Biochemist: The target is a Gnk2-homologous domain-containing protein from Linum.

Target sequence: MFAAGLSLCGRGVPQNPKTYFASVEKVLGELVHSTPGKDTFIDKAKSGKVSGAAACYTEKPATCKSCLQHTKARLERCKGSTSGGNFNEVCNMEFWRTGDN

Starting minibinder: EEDFSDSKSDAKYREKQRKYAQALKDTLKALEKSPKHSKRKEEYEEFLRESIKRVEKMIKEDES

A model of the two together, with the target as the first chain:
């Protein structure tokens, strides 16, 4: 069970919100699977116009993956925004439009 | 009374931005105080600095 942490959605509006958020889902889904396998438990990914990054505090891959899955689900509230992030005591995940920083 | 239709939601959002940024900064500060050094610690510090930069840019753009 993970604390909800802090979430933030940006105010940017993508040109095509449905297509943009499909890219968000792809980027964050890739990070859920890749980040637990990194020796640093940190990774970045890109898909289309979307960049994303994830990090885990925990050294347990299954805990990292579970935290990122819950965090990804929480970021669905940022549908319609170009950027969003969630930060808690176990993991951190965010997305943004590539080039916007 | 003046029309403040969006002012409460705007102020609440800006407070949320500041709290989010502050939580990241507090975490970074705690890591920087740690005497241990490792590649993982350095990478996470850089991750946090990039996250802070993004949210502070967002805050500045909203206040300008």

All structures and binding effects here come from prediction, not laboratory measurement.

I only have budget for variants predicted to improve binding. Does F4L with K16N and R40F qualify? Loop residue F4 has no steady contact, K16 in helix 1 grazes target S7 and L8, and R40 in helix 2 hydrogen-bonds to the target's T40 and C56–T58 backbone and pairs with E59.

Structural biologist: It qualifies; predicted binding goes up, making this the working design. L4 brushes target S7 and R77, N16 hydrogen-bonds to S7's backbone, and F40 trades the polar network for packing against target D39 and T40. No mutation can take sole credit.

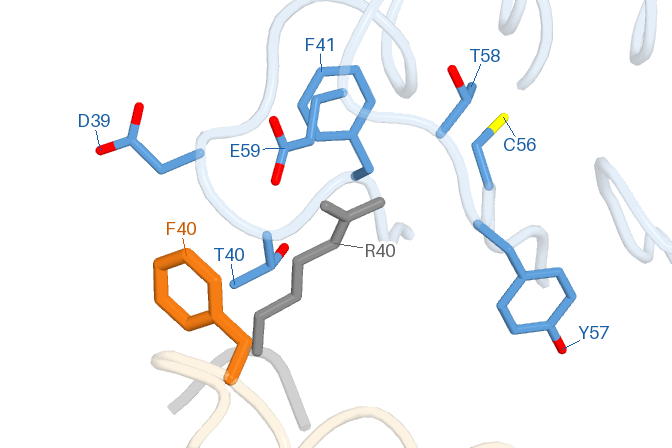
R40F beside target D39–F41 and C56–E59, with the old side chain gray, the new orange and target residues blue. Throughout, dashed lines are the polar contacts of just the one model drawn; the discussion ignores those that don't recur across predictions.

Biochemist: How does N16Q look for binding, given that bond to target S7?

Structural biologist: Unremarkable, with predicted binding about unchanged. Q16 makes the same bond, so either amide seems to reach. We keep N16.

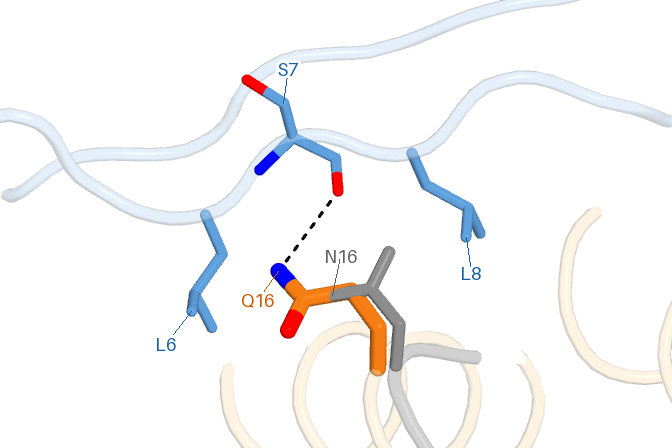
N16Q beside target L6, S7 and L8.

Biochemist: R54, in helix 2, forms a salt bridge with target E94 and rests against W96 and N101. Is it true that R54Y would leave binding unaffected?

Structural biologist: No, predicted binding drops sharply. Y54 retains only the N101 contact. A neutral ring cannot replace the charge pairing with E94, which probably explains much of the loss.

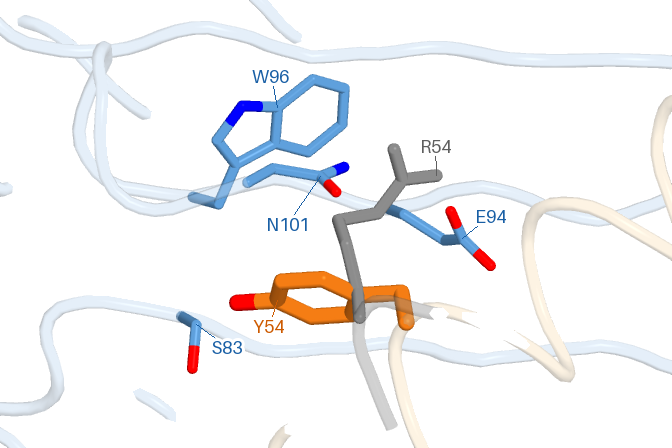
R54Y with target E94, W96 and N101.

Biochemist: What is your verdict on L24V, F40L and K57W: help, hindrance or neither? L24 touches target F87, F40 touches D39 and T40, and K57 hydrogen-bonds to D100's backbone.

Structural biologist: A predicted hindrance. W57 keeps that bond and adds packing on target D100 and N101, but L40 loses D39. V24 still touches F87, while binder A23 no longer does. The smaller side chains may cover the surface less well.

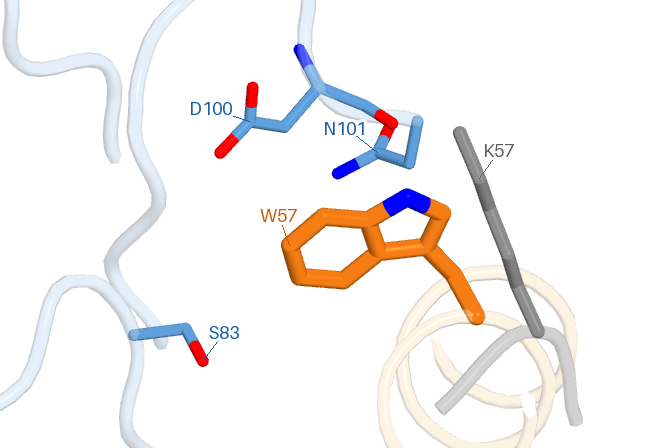
K57W near target D100 and N101.

Biochemist: Explain whether F47M, S51Q and R54I together gain or lose affinity. Along helix 2, F47 lies on target A53–A55 and N92, while S51 and R54 both engage E94.

Structural biologist: They lose a great deal of predicted affinity. No reliable pose emerges, so I can't describe new contacts. Removing a flat ring and changing both partners of E94 may undermine this whole patch.

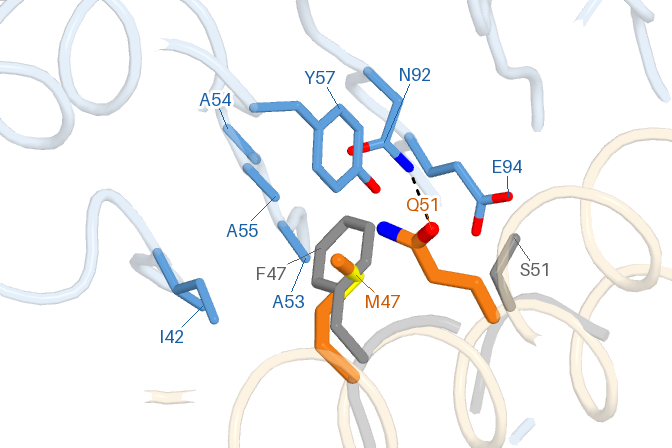
F47M and S51Q with target A53–A55, N92 and E94.

Biochemist: Does K19Y with Y20S and T27N earn a place in my budget? In helix 1, K19 grazes target L6 and T27 touches F87. Y20 spans target L6, L8 and G85–F87, hydrogen-bonding to N86 and E94.

Structural biologist: It doesn't; predicted binding falls steeply, and the pose shifts. Y19 meets target G5 and N27 reaches Y57 and N88, but S20 touches only F87. Serine probably leaves the tyrosine's broad seat unfilled.

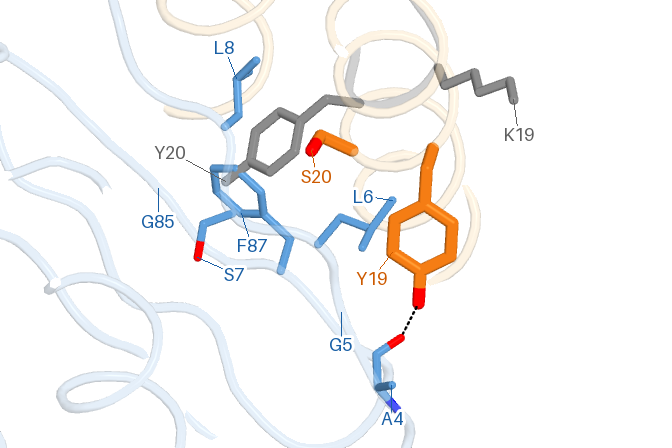
Y20S and K19Y near target G5–L8, G85 and F87.

Biochemist: How does T27K alone look? The threonine touches target F87.

Structural biologist: Promising: predicted binding improves, and this becomes the working design. K27 keeps target F87, reaches E89 and hydrogen-bonds to N88's backbone, while binder L31 settles against target Y57. Lysine's long stem likely packs on the ring while carrying its amine to the loop beyond.

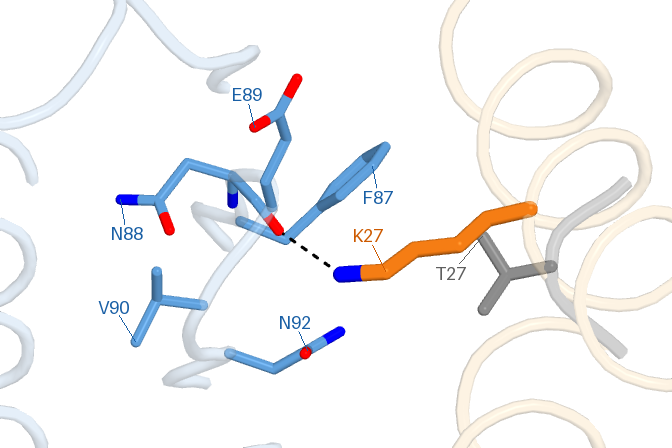
T27K beside target F87, N88 and E89.

Biochemist: Would Y20Q with Y44T leave binding unaffected? Y20 now covers target L6–L8 and F87 and bonds to N86's backbone. Y44, in helix 2, covers A55–Y57 and bonds to N92.

Structural biologist: No, computed binding drops. Q20 keeps only target L6, and T44 only Y57. Losing the large rings probably thins the packing on both helices, and K27 also loses its grip on the target loop.

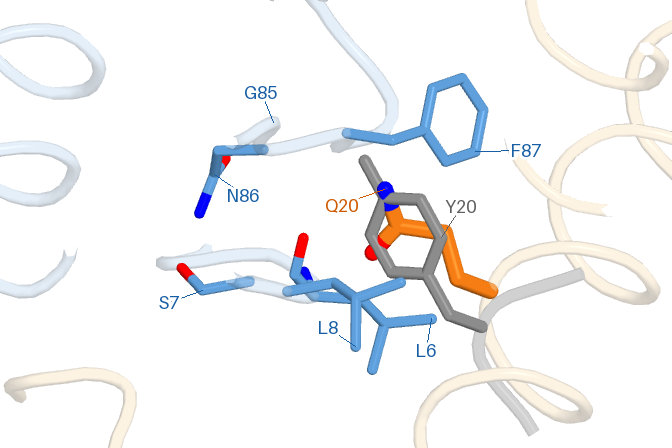
Y20Q with target L6–L8 and G85–F87.

Biochemist: Is Y20F with F40S a help, a hindrance or neither? Y20 has the same contacts, and F40 now lies against target D39–F41 and E59.

Structural biologist: A hindrance, by prediction. F20 still covers the site but lacks the hydroxyl and the bond to target N86, while S40 only skims D39 and T40. Either loss could be responsible.

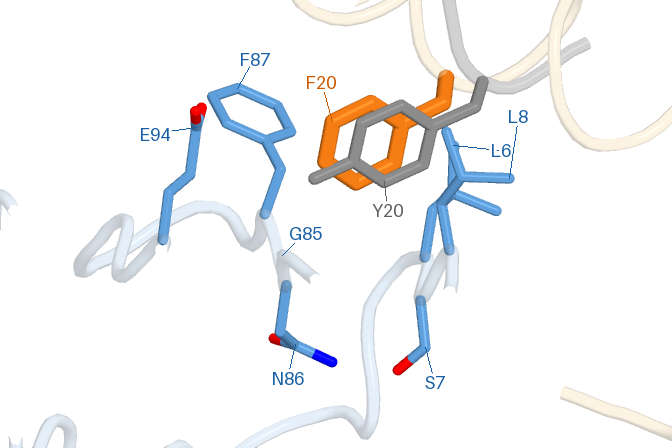
Y20F with target L6–L8 and G85–F87.

Biochemist: Does Y20R with S51R gain or lose affinity? That replaces the ring against target L6–L8 and F87, and the serine bonded to E94.

Structural biologist: It loses predicted affinity heavily. R51 forms a salt bridge with target E94, but R20 touches only L8 and G85. A charged side chain probably suits that largely nonpolar patch poorly, and the new bridge doesn't rescue the variant.

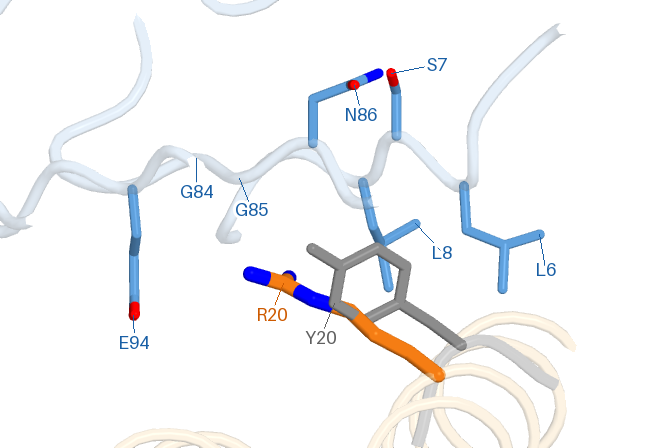
Y20R near target L6–L8, G85 and N86.

Biochemist: Does Y20W with R54Q qualify for my budget? Y20 bonds to target N86, and R54 pairs with E94 beside W96 and N101.

Structural biologist: It doesn't; modelled binding goes down. W20 packs broadly but lacks the N86 bond, and Q54 retains only N101. As with tyrosine at 54, losing the charge is a plausible cause, though W20 may contribute.

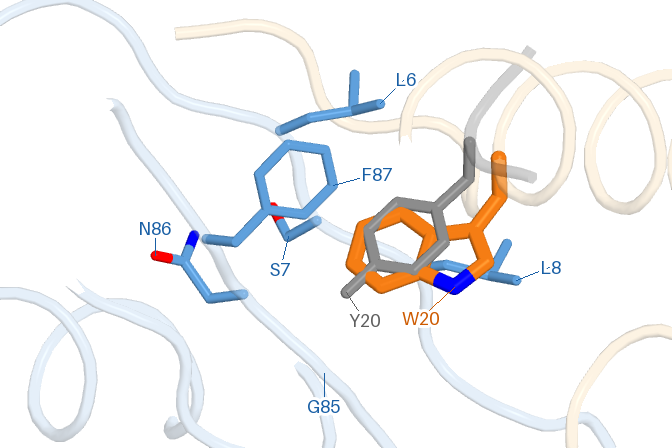
Y20W with target L6–L8 and G85–F87.

Biochemist: How do Y20M, E43D and Y44T look? Y20 reaches target F87 and N86, E43 in helix 2 touches T40, and Y44 covers A55–Y57 and N92.

Structural biologist: Poor; predicted binding deteriorates. D43 still touches target T40, but M20 holds only L6–L8 and T44 only Y57. Methionine's greasy chain apparently cannot span the site as a ring does, though Y44T clouds the comparison.

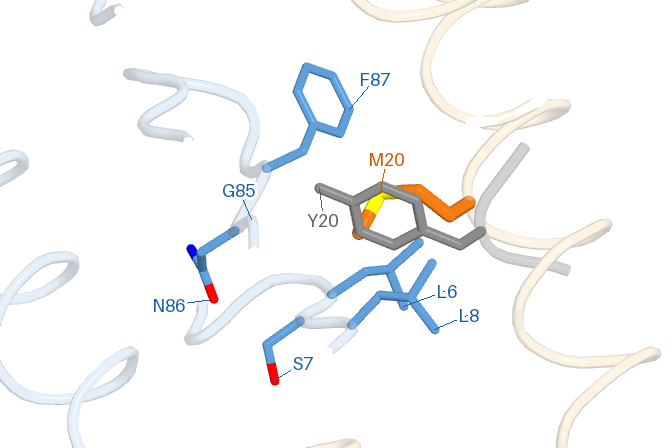
Y20M with target L6–L8 and G85–F87.

Biochemist: Is it true that E43P with R54K would leave binding unaffected? E43 touches target T40, and R54 engages E94, W96 and N101.

Structural biologist: No, predicted binding rises, so both enter the working design. The new residues keep those contacts, and binder F47 adds target E94. Lysine preserves the positive charge, and proline might stiffen the early part of helix 2, but the contacts don't clearly explain the gain.

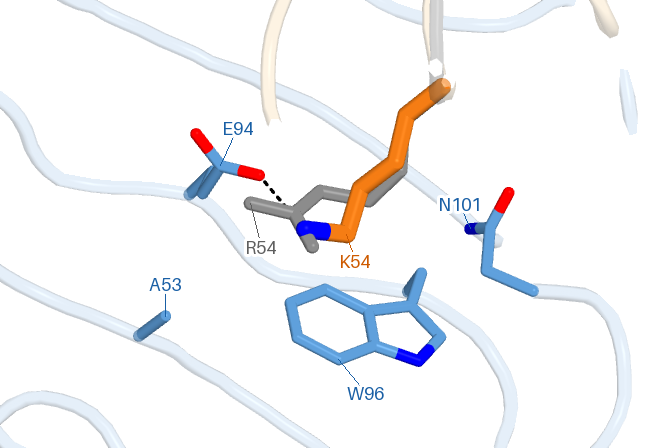
R54K with target E94, W96 and N101.

Biochemist: What is your verdict on K19V? This helix 1 lysine has no steady target contact.

Structural biologist: Neither help nor hindrance in the prediction. V19 makes no lasting contact either, so the position seems peripheral. K19 stays.

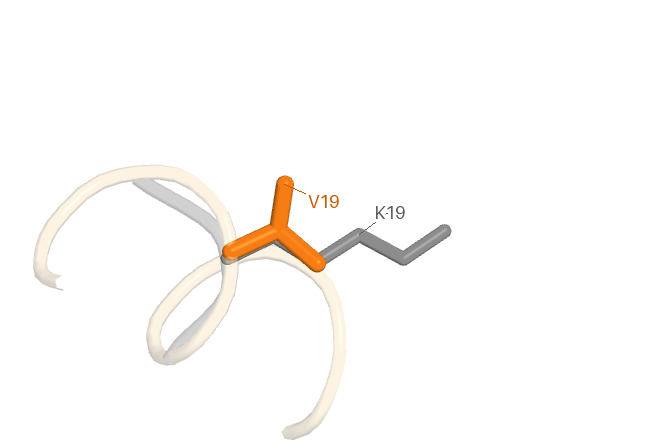
K19V, with no target residue close enough to draw.

Biochemist: Does Y20M with P43D gain or lose affinity? Y20 still bridges target L6–L8 and N86–F87, and P43 rests on T40.

Structural biologist: It loses much of its predicted affinity. M20 again misses target N86 and F87, and D43 only grazes T40 and I42. K27 also lets go of target N88 and E89, so the damage may extend beyond the mutated positions.

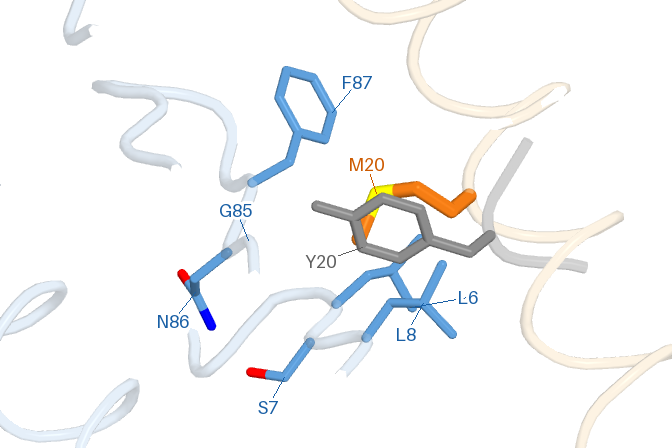
Y20M beside target L6–L8, N86 and F87.

Biochemist: Is S7P with K54R worth my budget? The binder's S7, in a loop, brushes target R11, and K54 pairs with E94.

Structural biologist: No; predicted binding is flat, so neither is kept. P7 has no steady contact. R54 preserves the salt bridge, though it sits near target K44, a like charge. Either basic residue seems acceptable at 54.

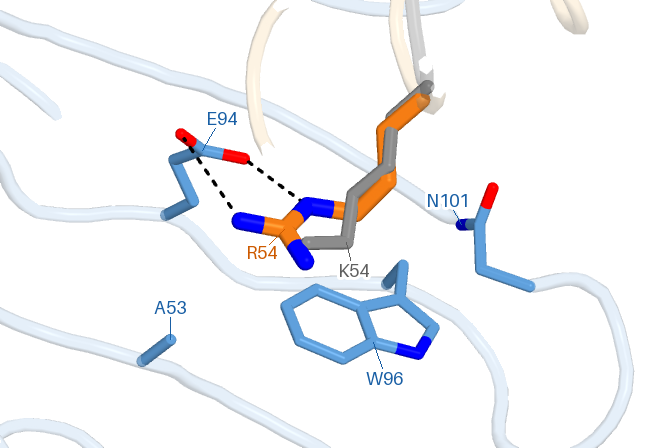
K54R with target E94, W96 and N101.

Biochemist: How does E1K look? At the binder's tip, E1 touches target G5, hydrogen-bonds to H70 and N86, and pairs with R74.

Structural biologist: Unremarkable: predicted binding is about the same, and E1 stays. K1 has no steady contact, and binder E2 loses its backbone bonds to target G5 and S7. Those contacts apparently contribute little, perhaps because the tail is mobile.

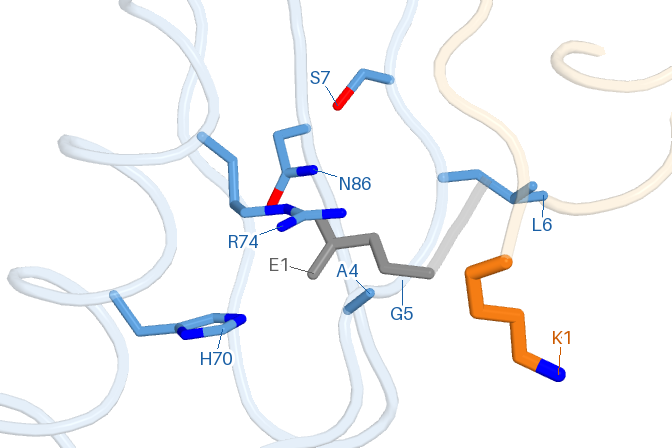
E1K near target G5, H70, R74 and N86.

Biochemist: Would S9A leave binding unaffected? This loop serine only brushes target R11.

Structural biologist: Yes, essentially unaffected in the prediction, so S9 remains. A9 has no steady contact, and little seems to depend on that hydroxyl.

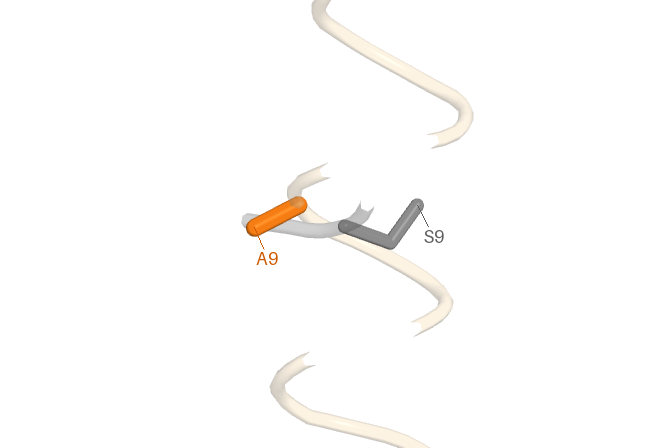
S9A, with no target residue near enough to show.

Biochemist: Which design is best overall, and what does this target want?

Structural biologist: The best carries F4L, K16N, T27K, R40F, E43P and R54K. Its predicted binding is far better than the start's, with a confidently modelled interface.

Final sequence: EEDLSDSKSDAKYRENQRKYAQALKDKLKALEKSPKHSKFKEPYEEFLRESIKKVEKMIKEDES

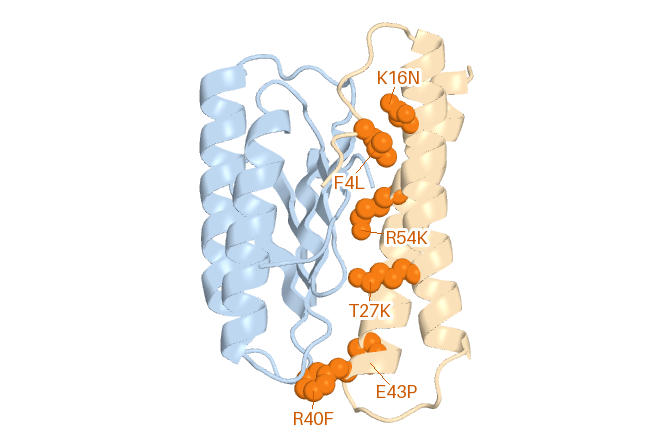
The final complex, target pale blue and binder pale orange, with side chains that differ from the start as orange spheres.

Structural biologist: On helix 1, the predictions favor tyrosine at 20, spanning target L6–L8 and F87 while bonding to N86. Every variant replacing it fares worse, although each carries other mutations. Lysine at 27, reaching across target F87 to N88 and E89, gives the only gain traceable to a single mutation.

On helix 2, they favor aromatic rings at 40, 44 and 47, covering the target around T40 and A53–Y57, though that evidence also comes from combined mutations, as does the case for proline at 43. Target E94 is best met by serine at 51 and lysine or arginine at 54.

Binder positions 1, 7, 9 and 19 appear tolerant, and either amide serves at 16. The predictions argue against shrinking the aromatic residues, putting a charge at 20, or removing the positive charge at 54.